Interviewer: The binder, an antibody Fv, covers a mostly helical, heavily charged surface near the C-terminal end of its target, a nucleotidyltransferase from Bacteroides reticulotermitis, or possibly one domain of it.

The target sequence is MDKSKMKLITKLFEDIIEFNATHATDLFFGYCPHIRAVWFRGFAGGWNYKNDSPDLDFTFYYDGALASNPEKLNEVYKYMEDSK

The starting binder is VH: EVQLQESGPSLVKPSQTLSLTCSVTGDSITNRFWSWIRKFPGNKLEYMGYISSLGFTYYHPSLKSRISITRDTSKNQHYLQLSSVTTEDTATYYCANRIPRYWGEGTLVTVSA VL: DIVLTQSPATLSVTPGDSVSLSCRASQSVSNKLHWYQQKSHESPRLLIKYATQSMSGIPSRFSGSGSGTDFTLSINSVETEDFGMYFCQQSLTDPLTFGGGTKLEIK

The predicted pose of the binder on its target:
């Protein structure tokens, strides 16, 4: 992962942690180095066994042949913005 | 409380660039998406575009060649520039967040010779 | 662009009536549909977010329903302060779009 993408992704993880601490929505994320990706799942109103269908669900590939456009990370920020 | 206020000229001549400022208080402009929305005579609303919390911009395709949305994080302001205006750009201009819960007061901009 | 069609264009009512305002999307917007009120000489006010979620401070007489392509704003027992314009807006797909509005006016 190049340094500029690393800074964007680590900042986003920080922002998600802060968001989850202050909102009912649960926004999950993970780092998958074996496929060079990070993923995101959001559950408006919070996750539970009665609310287990995400309303945000995508994977961002940070390099490789399937590398995503960095602007795709805006989808996570849109989700957090719209949940405020 | 988050508060927004538009400022800029109320009269602009055709072919000139319309420039507006949105001053934000009560939050850092890097924490939200900030947008410009205009209301034409006849009550039609148009979502012109936004700048993301990351600083990326999105513009309505019909405006893409003429619009610029920028920000100055040190002044906590964001800006609209719309070039090559015509009388059809006469509208009340609002700054807002993305699903706008927060709206500025609006500023009427008239494009007239 | 997702087109939002609001009907009726004008709704004339007497205070105390209950009304329903329609918004239809040209393709599914899931629950990403929002309702605004705009009175003369004021900025728009967000009433309902995500089709059904009332914003803090909005009178309980306002409620939203629907998903996908068909959405309704209901006002139980219209009050004189409710007259004005009502707009729907979708946030699923850029460009974000507004409906053409419904004017709620006194009969």
């Amino acid at each position: 992962m190049d340094k500029s993408k690393m800074k964007l992704i680590t900042k986003l993880f920080e922002d998600i942690i802060e968001f989850n601490a202050t909102h009912a929505t649960d926004l999950f994320f993970g780092y998958c180095p074996h496929i060079r990706a990070v993923w995101f799942r959001g559950f408006a109103g919070g996750w539970n066994y009665k609310n287990d269908s995400p309303d945000l669900d995508f994977t961002f590939y940070y390099d490789g042949a399937l590398a995503s456009n960095p602007e795709k990370l805006n989808e996570v920020y849109k989700y957090m913005e719209d949940s405020k | 409380e988050v508060q927004l206020q538009e400022s800029g000229p109320s009269l602009v001549k055709p072919s000139q660039t319309l420039s507006l400022t949105c001053s934000v208080t009560g939050d850092s402009i890097t924490n939200r998406f900030w947008s410009w929305i205009r209301k034409f005579p006849g009550n039609k609303l148009e979502y012109m575009g936004y700048i993301s919390s990351l600083g990326f911009t999105y513009y309505h395709p019909s405006l893409k060649s003429r619009i610029s949305i920028t920000r100055d994080t040190s002044k906590n302001q964001h800006y609209l520039q719309l070039s090559s205006v015509t009388t059809e750009d006469t509208a009340t201009y609002y700054c807002a967040n993305r699903i706008p819960r927060y709206w500025g007061e609006g500023t009427l901009v008239t494009v007239s010779a | 662009d997702i087109v939002l069609t609001q009907s009726p264009a004008t709704l004339s009512v007497t205070p105390g009536d209950s009304v329903s305002l329609s918004c239809r999307a040209s393709q599914s917007v899931s629950n990403k549909l929002h309702w605004y009120q705009q009175k003369s000489h004021e900025s728009p006010r967000l009433l309902i977010k995500y089709a059904t979620q009332s914003m803090s401070g909005i009178p309980s007489r306002f409620s939203g329903s629907g998903s996908g392509t068909d959405f309704t704003l209901s006002i139980n027992s219209v009050e004189t302060e409710d007259f004005g314009m009502y707009f729907c807006q979708q946030s699923l797909t850029d460009p974000l779009t507004f409906g053409g509005g419904t004017k709620l006016e006194i009969k």

How should we read the results?

Designer: Every structure and every shift in binding is a computed prediction, unchecked by experiment. Numbering runs sequentially along each chain, without an antibody scheme. Each step is compared with the parent, the best design so far.

Interviewer: Heavy-chain F33, in CDR-H1, rests against the target's Y77, K78 and E81. What's F33P likely to do to binding?

Designer: Likely diminish it greatly. The complex can't be modelled reliably. Proline removes the broad ring and constrains the backbone, and either could matter.

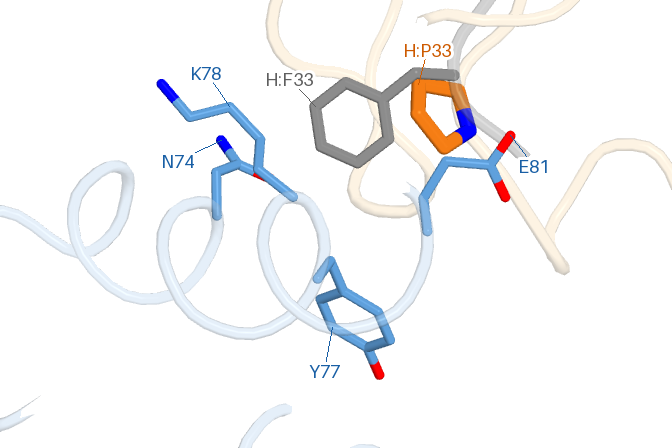
Heavy-chain F33P beside target N74, Y77, K78 and E81, with the old side chain gray, the new one orange and target residues blue. In every panel, a dashed line is a polar contact in that particular model; the description keeps to bonds found in a majority of the models.

Interviewer: Characterise the predicted outcome of heavy-chain F33V, at that same contact.

Designer: Impaired binding, in the model. Valine makes a backbone hydrogen bond to target E81 but loses the ring's packing, probably because it is too short.

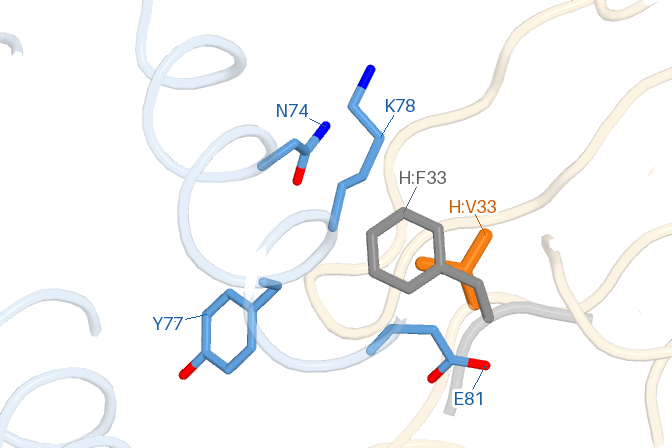
Heavy-chain F33V beside target N74, Y77, K78 and E81.

Interviewer: Heavy-chain S52, in CDR-H2, hydrogen-bonds to target N74. Is S52R predicted to impair binding?

Designer: Yes, severely, and no dependable binding arrangement emerges. I infer that arginine's long, charged side chain doesn't fit where serine sits.

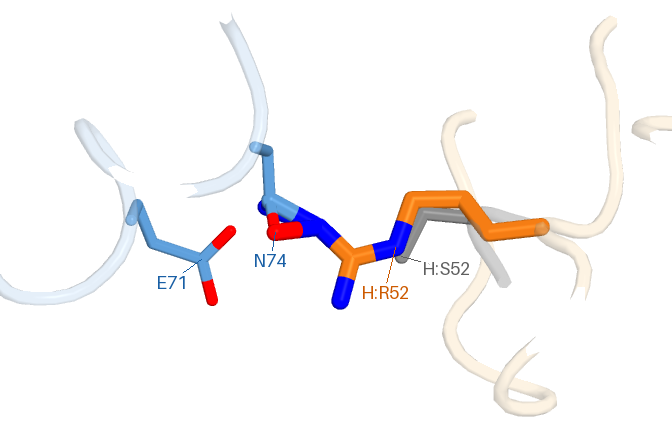
Heavy-chain S52R near target E71 and N74.

Interviewer: Heavy-chain F33H changes the ring lying against target Y77, K78 and E81. Which is predicted to bind more tightly, variant or parent?

Designer: The parent, by far. The variant's placement is uncertain. Histidine is aromatic, but its smaller, more polar ring may cover this patch poorly.

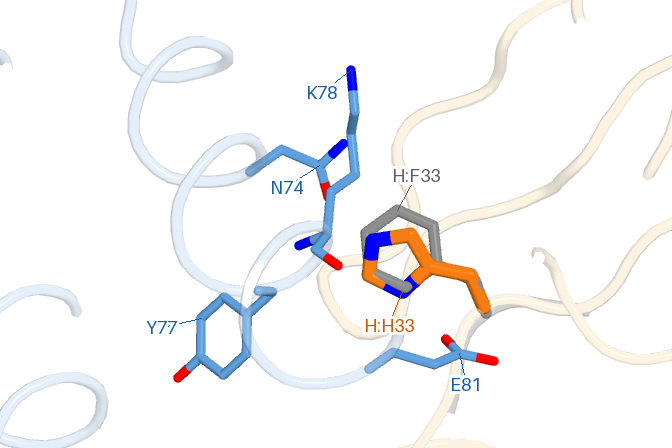
Heavy-chain F33H beside target N74, Y77, K78 and E81.

Interviewer: Take heavy-chain F33R with F56N. F33 has those same contacts, and F56, in CDR-H2, lies against target E71 and N74. By your best estimate, does the pair strengthen, weaken or preserve binding?

Designer: Weakens it greatly, by this estimate, leaving no trustworthy model of the complex. Both hydrophobic rings give way to polar groups, so I can't divide the blame.

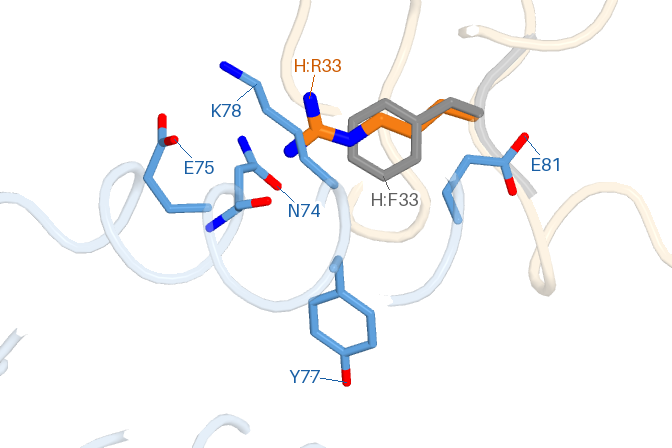
Heavy-chain F33R, laid onto the parent's pose, near target N74, E75, Y77, K78 and E81.

Interviewer: In CDR-L3, light-chain D94 forms a salt bridge with target K78, while L96 has no stable contact. What are D94E and L96Y together likely to do to binding?

Designer: Likely enhance it, and this becomes the parent. E94 keeps the bridge, and Y96 grazes K78. Heavy-chain R98 gains a salt bridge to target E81, and light-chain Y50 a hydrogen bond to D82. Heavy-chain F33 shifts from E81 toward N74, while R32 leaves E81 and F56 leaves N74. Glutamate's extra reach may help, but neither mutation is isolated.

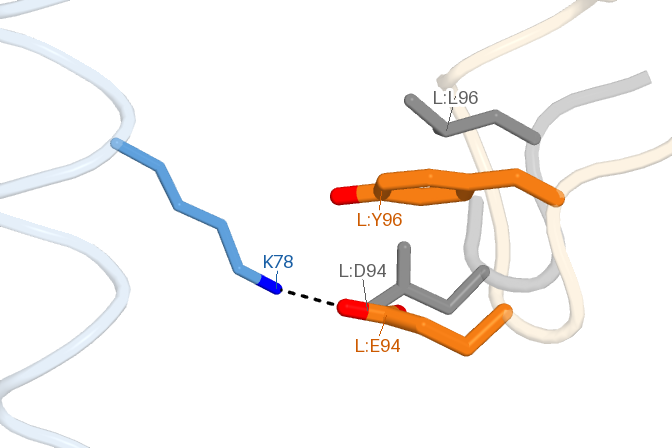
Light-chain D94E and L96Y beside target K78.

Interviewer: Heavy-chain N97, in CDR-H3, now only brushes target E81. Characterise the predicted outcome of N97T.

Designer: Essentially unchanged binding, as computed, so the parent stays. Threonine makes no lasting contact, suggesting that the light touch contributes little.

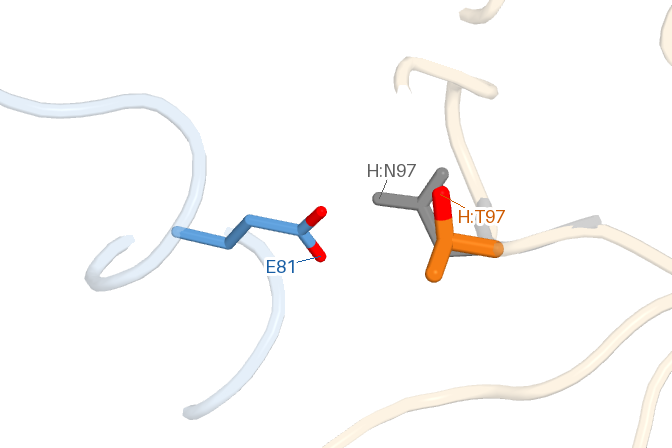
Heavy-chain N97T near target E81.

Interviewer: Heavy-chain S53, in CDR-H2, skims target Y77, and light-chain E94 pairs with K78. Are S53Q and E94Q together predicted to impair binding?

Designer: Yes, greatly. Q53 settles against Y77, but neutral Q94 loses hold of K78. The missing salt bridge is a plausible cause, though Q53 could also be responsible.

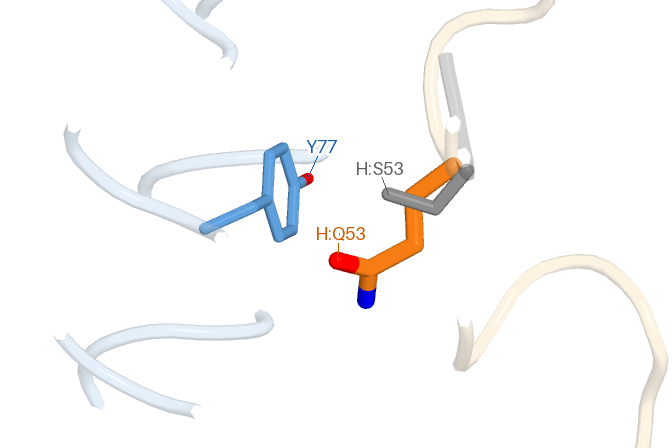
Heavy-chain S53Q beside target Y77.

Interviewer: Heavy-chain S52N replaces the serine bonded to target N74. Does the variant or the parent bind more tightly in the prediction?

Designer: The parent is predicted to, by a wide margin. Asparagine still bonds to N74, but heavy-chain Y50 switches its hydrogen bond from target K78 to N74, and heavy-chain L54 loses L73. Even modest extra bulk seems to disturb the neighbours.

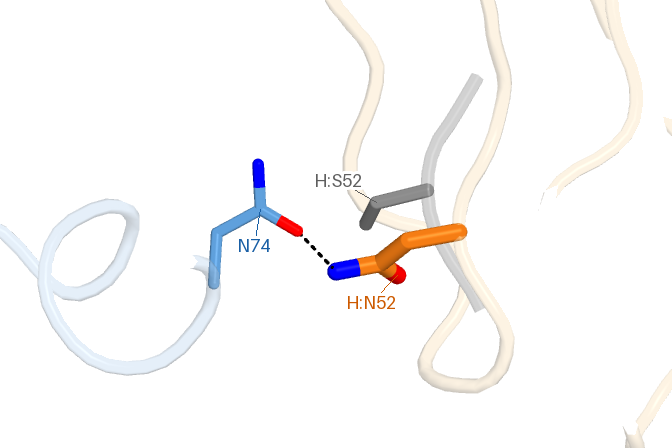
Heavy-chain S52N beside target N74.

Interviewer: Light-chain Y50, in CDR-L2, lies against target D82 and hydrogen-bonds to it. Would you estimate that Y50R strengthens, weakens or preserves binding?

Designer: Roughly preserves it, by this estimate, and the parent stands. Arginine bonds to D82's backbone without forming a salt bridge, and light-chain K49 gains a bond to the backbone of target K84. These may offset the lost ring.

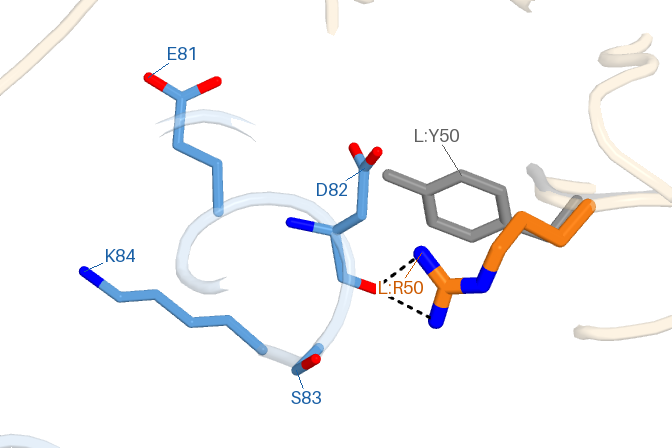
Light-chain Y50R near target E81, D82, S83 and K84.

Interviewer: Heavy-chain F33 currently covers target N74, Y77 and K78. What's F33M likely to do to binding?

Designer: Likely diminish it. Methionine reaches the same residues, so the contacts don't explain the drop. Perhaps a rigid, flat ring fits better than a flexible chain.

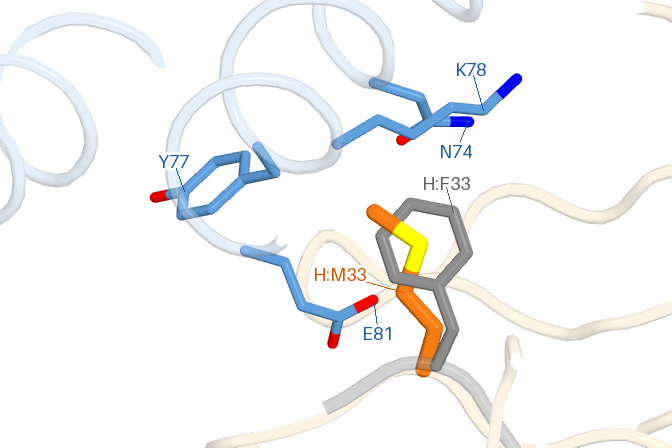
Heavy-chain F33M beside target N74, Y77, K78 and E81.

Interviewer: Heavy-chain R32, in CDR-H1, has no stable contact now, and light-chain E94 bridges to target K78. Characterise the predicted outcome of R32Y with E94D.

Designer: Binding is computed to be about unchanged, so we keep the parent. Y32 meets target E81 and K84, heavy-chain F33 and N97 gain hydrogen bonds to E81, and S53 closes on Y77. However, D94 and heavy-chain Y50 lose their bonds to K78, and R98 its bridge to E81. Gains and losses may cancel.

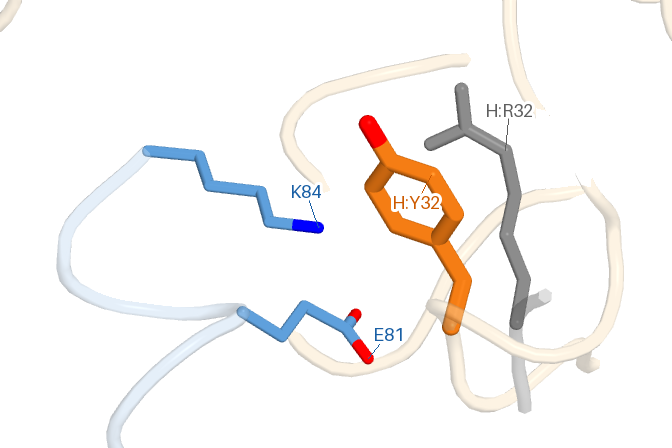
Heavy-chain R32Y near target E81 and K84.

Interviewer: Heavy-chain S53 still just skims target Y77. Is S53V predicted to impair binding?

Designer: No, it improves predicted binding and gives us a new parent. Valine sits firmly against Y77, probably because its compact, nonpolar surface suits the aromatic ring.

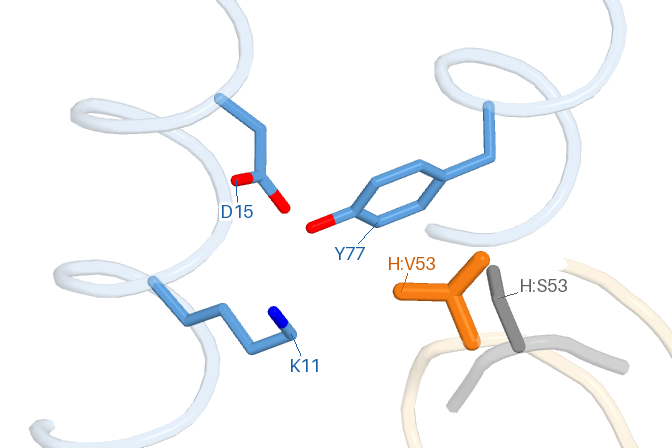
Heavy-chain S53V near target K11, D15 and Y77.

Interviewer: Consider heavy-chain F33L with R98E. F33 covers target N74, Y77 and K78. R98, in CDR-H3, lies against K78 and E81 and forms salt bridges with E81 and D82. Is variant or parent predicted to bind more tightly?

Designer: The parent, by a long way. The variant has no convincing docked position. Glutamate would face acidic residues that should repel it, but the ring at 33 is lost too, so the causes are entangled.

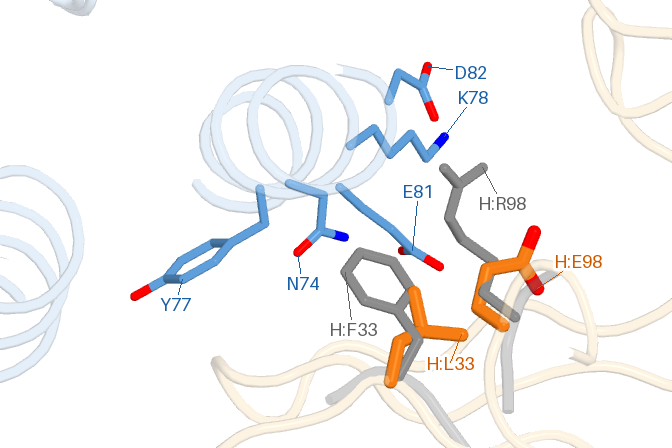
Heavy-chain R98E and F33L, laid onto the parent's pose, near target N74, Y77, K78, E81 and D82.

Interviewer: Heavy-chain L54, in CDR-H2, nestles among target L8, K11, L73 and Y77, and F33 is as before. What's your estimate for L54T with F33H: stronger, weaker or preserved binding?

Designer: Much weaker, by this estimate. H33 retains only K78. T54 keeps L8 and Y77 and bonds to N74, but loses K11 and L73, while heavy-chain F56 loses L8. Nonpolar coverage seems to shrink, though F33H alone already fares badly, so threonine's share is unclear.

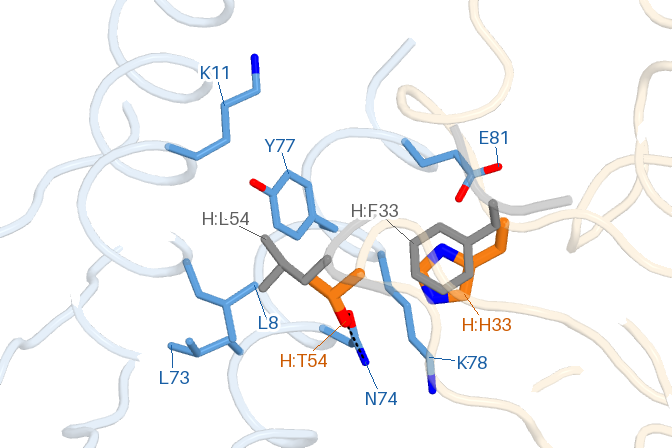
Heavy-chain L54T and F33H near target L8, K11, L73, N74, Y77, K78 and E81.

Interviewer: Heavy-chain V53 rests on target Y77, and light-chain T52, in CDR-L2, has no stable contact. What are V53Y and T52S likely to do to binding?

Designer: Likely diminish it. Y53 touches Y77 and E81 and hydrogen-bonds to E81, while light-chain S52 stays clear. Heavy-chain F33 gains packing against E81 as R98 loses it. Tyrosine's bulk may unsettle the fit, but the contacts give no clear answer, and T52S could contribute.

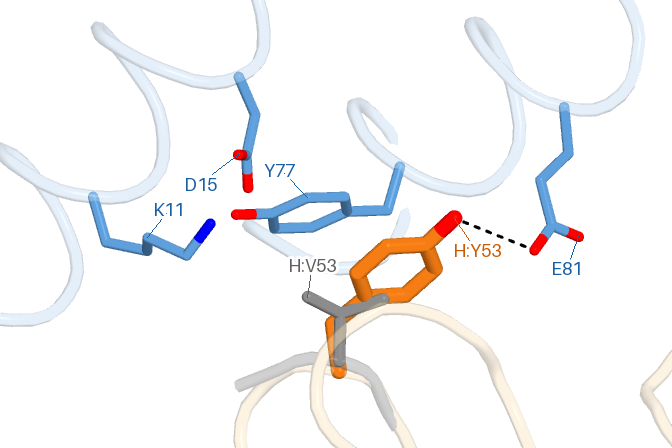
Heavy-chain V53Y near target K11, D15, Y77 and E81.

Interviewer: Heavy-chain V53 sits on target Y77, and light-chain E94 bridges to K78. Characterise the predicted outcome of V53Q with E94S.

Designer: Severely impaired binding, in the model. Q53 keeps Y77, but S94 loses K78, and light-chain K32 loses a salt bridge to target D82. Removing the acid at 94 again looks costly, but again it coincides with glutamine at 53.

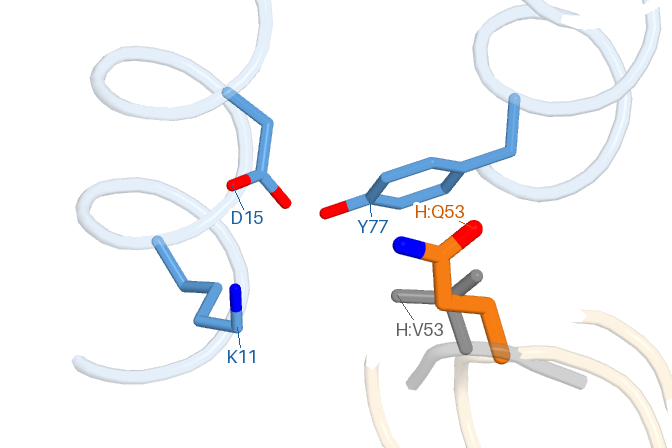
Heavy-chain V53Q near target K11, D15 and Y77.

Interviewer: With heavy-chain V53 against target Y77, and light-chain Y50 touching and bonding to D82, are V53P and Y50L together predicted to impair binding?

Designer: No, predicted binding improves, and both are kept. P53 lies against Y77, and L50 against D82 without the hydrogen bond. Light-chain K49 gains a bond to target E81's backbone, and heavy-chain F33 takes over packing against E81 from R98. Proline may stiffen the loop while staying compact and nonpolar, but neither mutation can claim the gain alone.

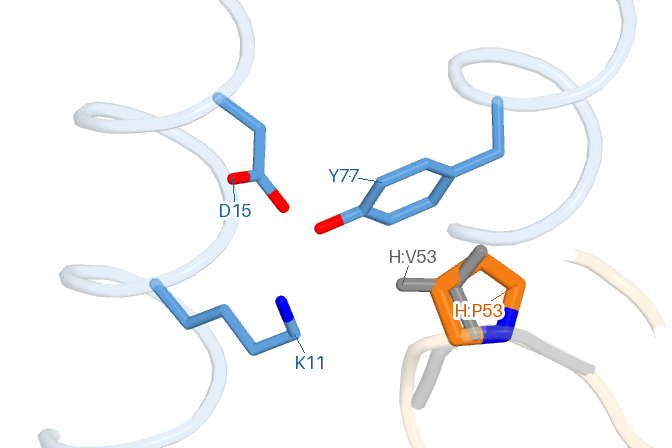
Heavy-chain V53P near target K11, D15 and Y77.

Interviewer: Which design is best overall?

Designer: That one. Relative to the start it carries heavy-chain S53P and light-chain Y50L, D94E and L96Y. It is predicted to bind far better, with a confidently modelled interface.

Its sequence is VH: EVQLQESGPSLVKPSQTLSLTCSVTGDSITNRFWSWIRKFPGNKLEYMGYISPLGFTYYHPSLKSRISITRDTSKNQHYLQLSSVTTEDTATYYCANRIPRYWGEGTLVTVSA VL: DIVLTQSPATLSVTPGDSVSLSCRASQSVSNKLHWYQQKSHESPRLLIKLATQSMSGIPSRFSGSGSGTDFTLSINSVETEDFGMYFCQQSLTEPYTFGGGTKLEIK

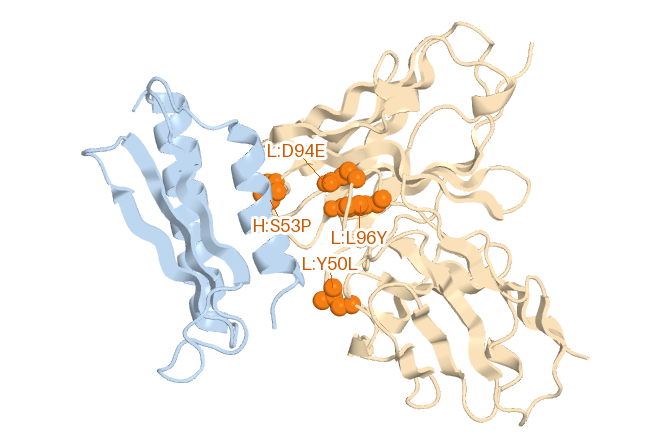
The whole final complex, with the target pale blue, the binder pale orange and side chains that differ from the start as orange spheres.

Interviewer: What does this target want from a binder?

Designer: The predictions favor phenylalanine at heavy-chain 33, spanning target N74, Y77, K78 and E81, and a small serine at heavy-chain 52 for N74. At heavy-chain 53 they favor something compact and nonpolar against Y77, such as valine or proline. Heavy-chain L54 and F56 cover the neighbouring patch around target L8, L73 and P70, though neither is changed on its own.

Among the charges, the favored design meets target K78 with light-chain E94 and a hydrogen bond from heavy-chain Y50. It answers E81 and D82 with heavy-chain R98, and D82 also with light-chain K32. Light-chain 50 appears tolerant, as does heavy-chain 97 of threonine.

The predictions argue against replacing heavy-chain F33 or enlarging S52. Less certainly, since these come in pairs, they disfavor long or bulky residues at heavy-chain 53, a neutral residue at light-chain 94 and an acid at heavy-chain 98.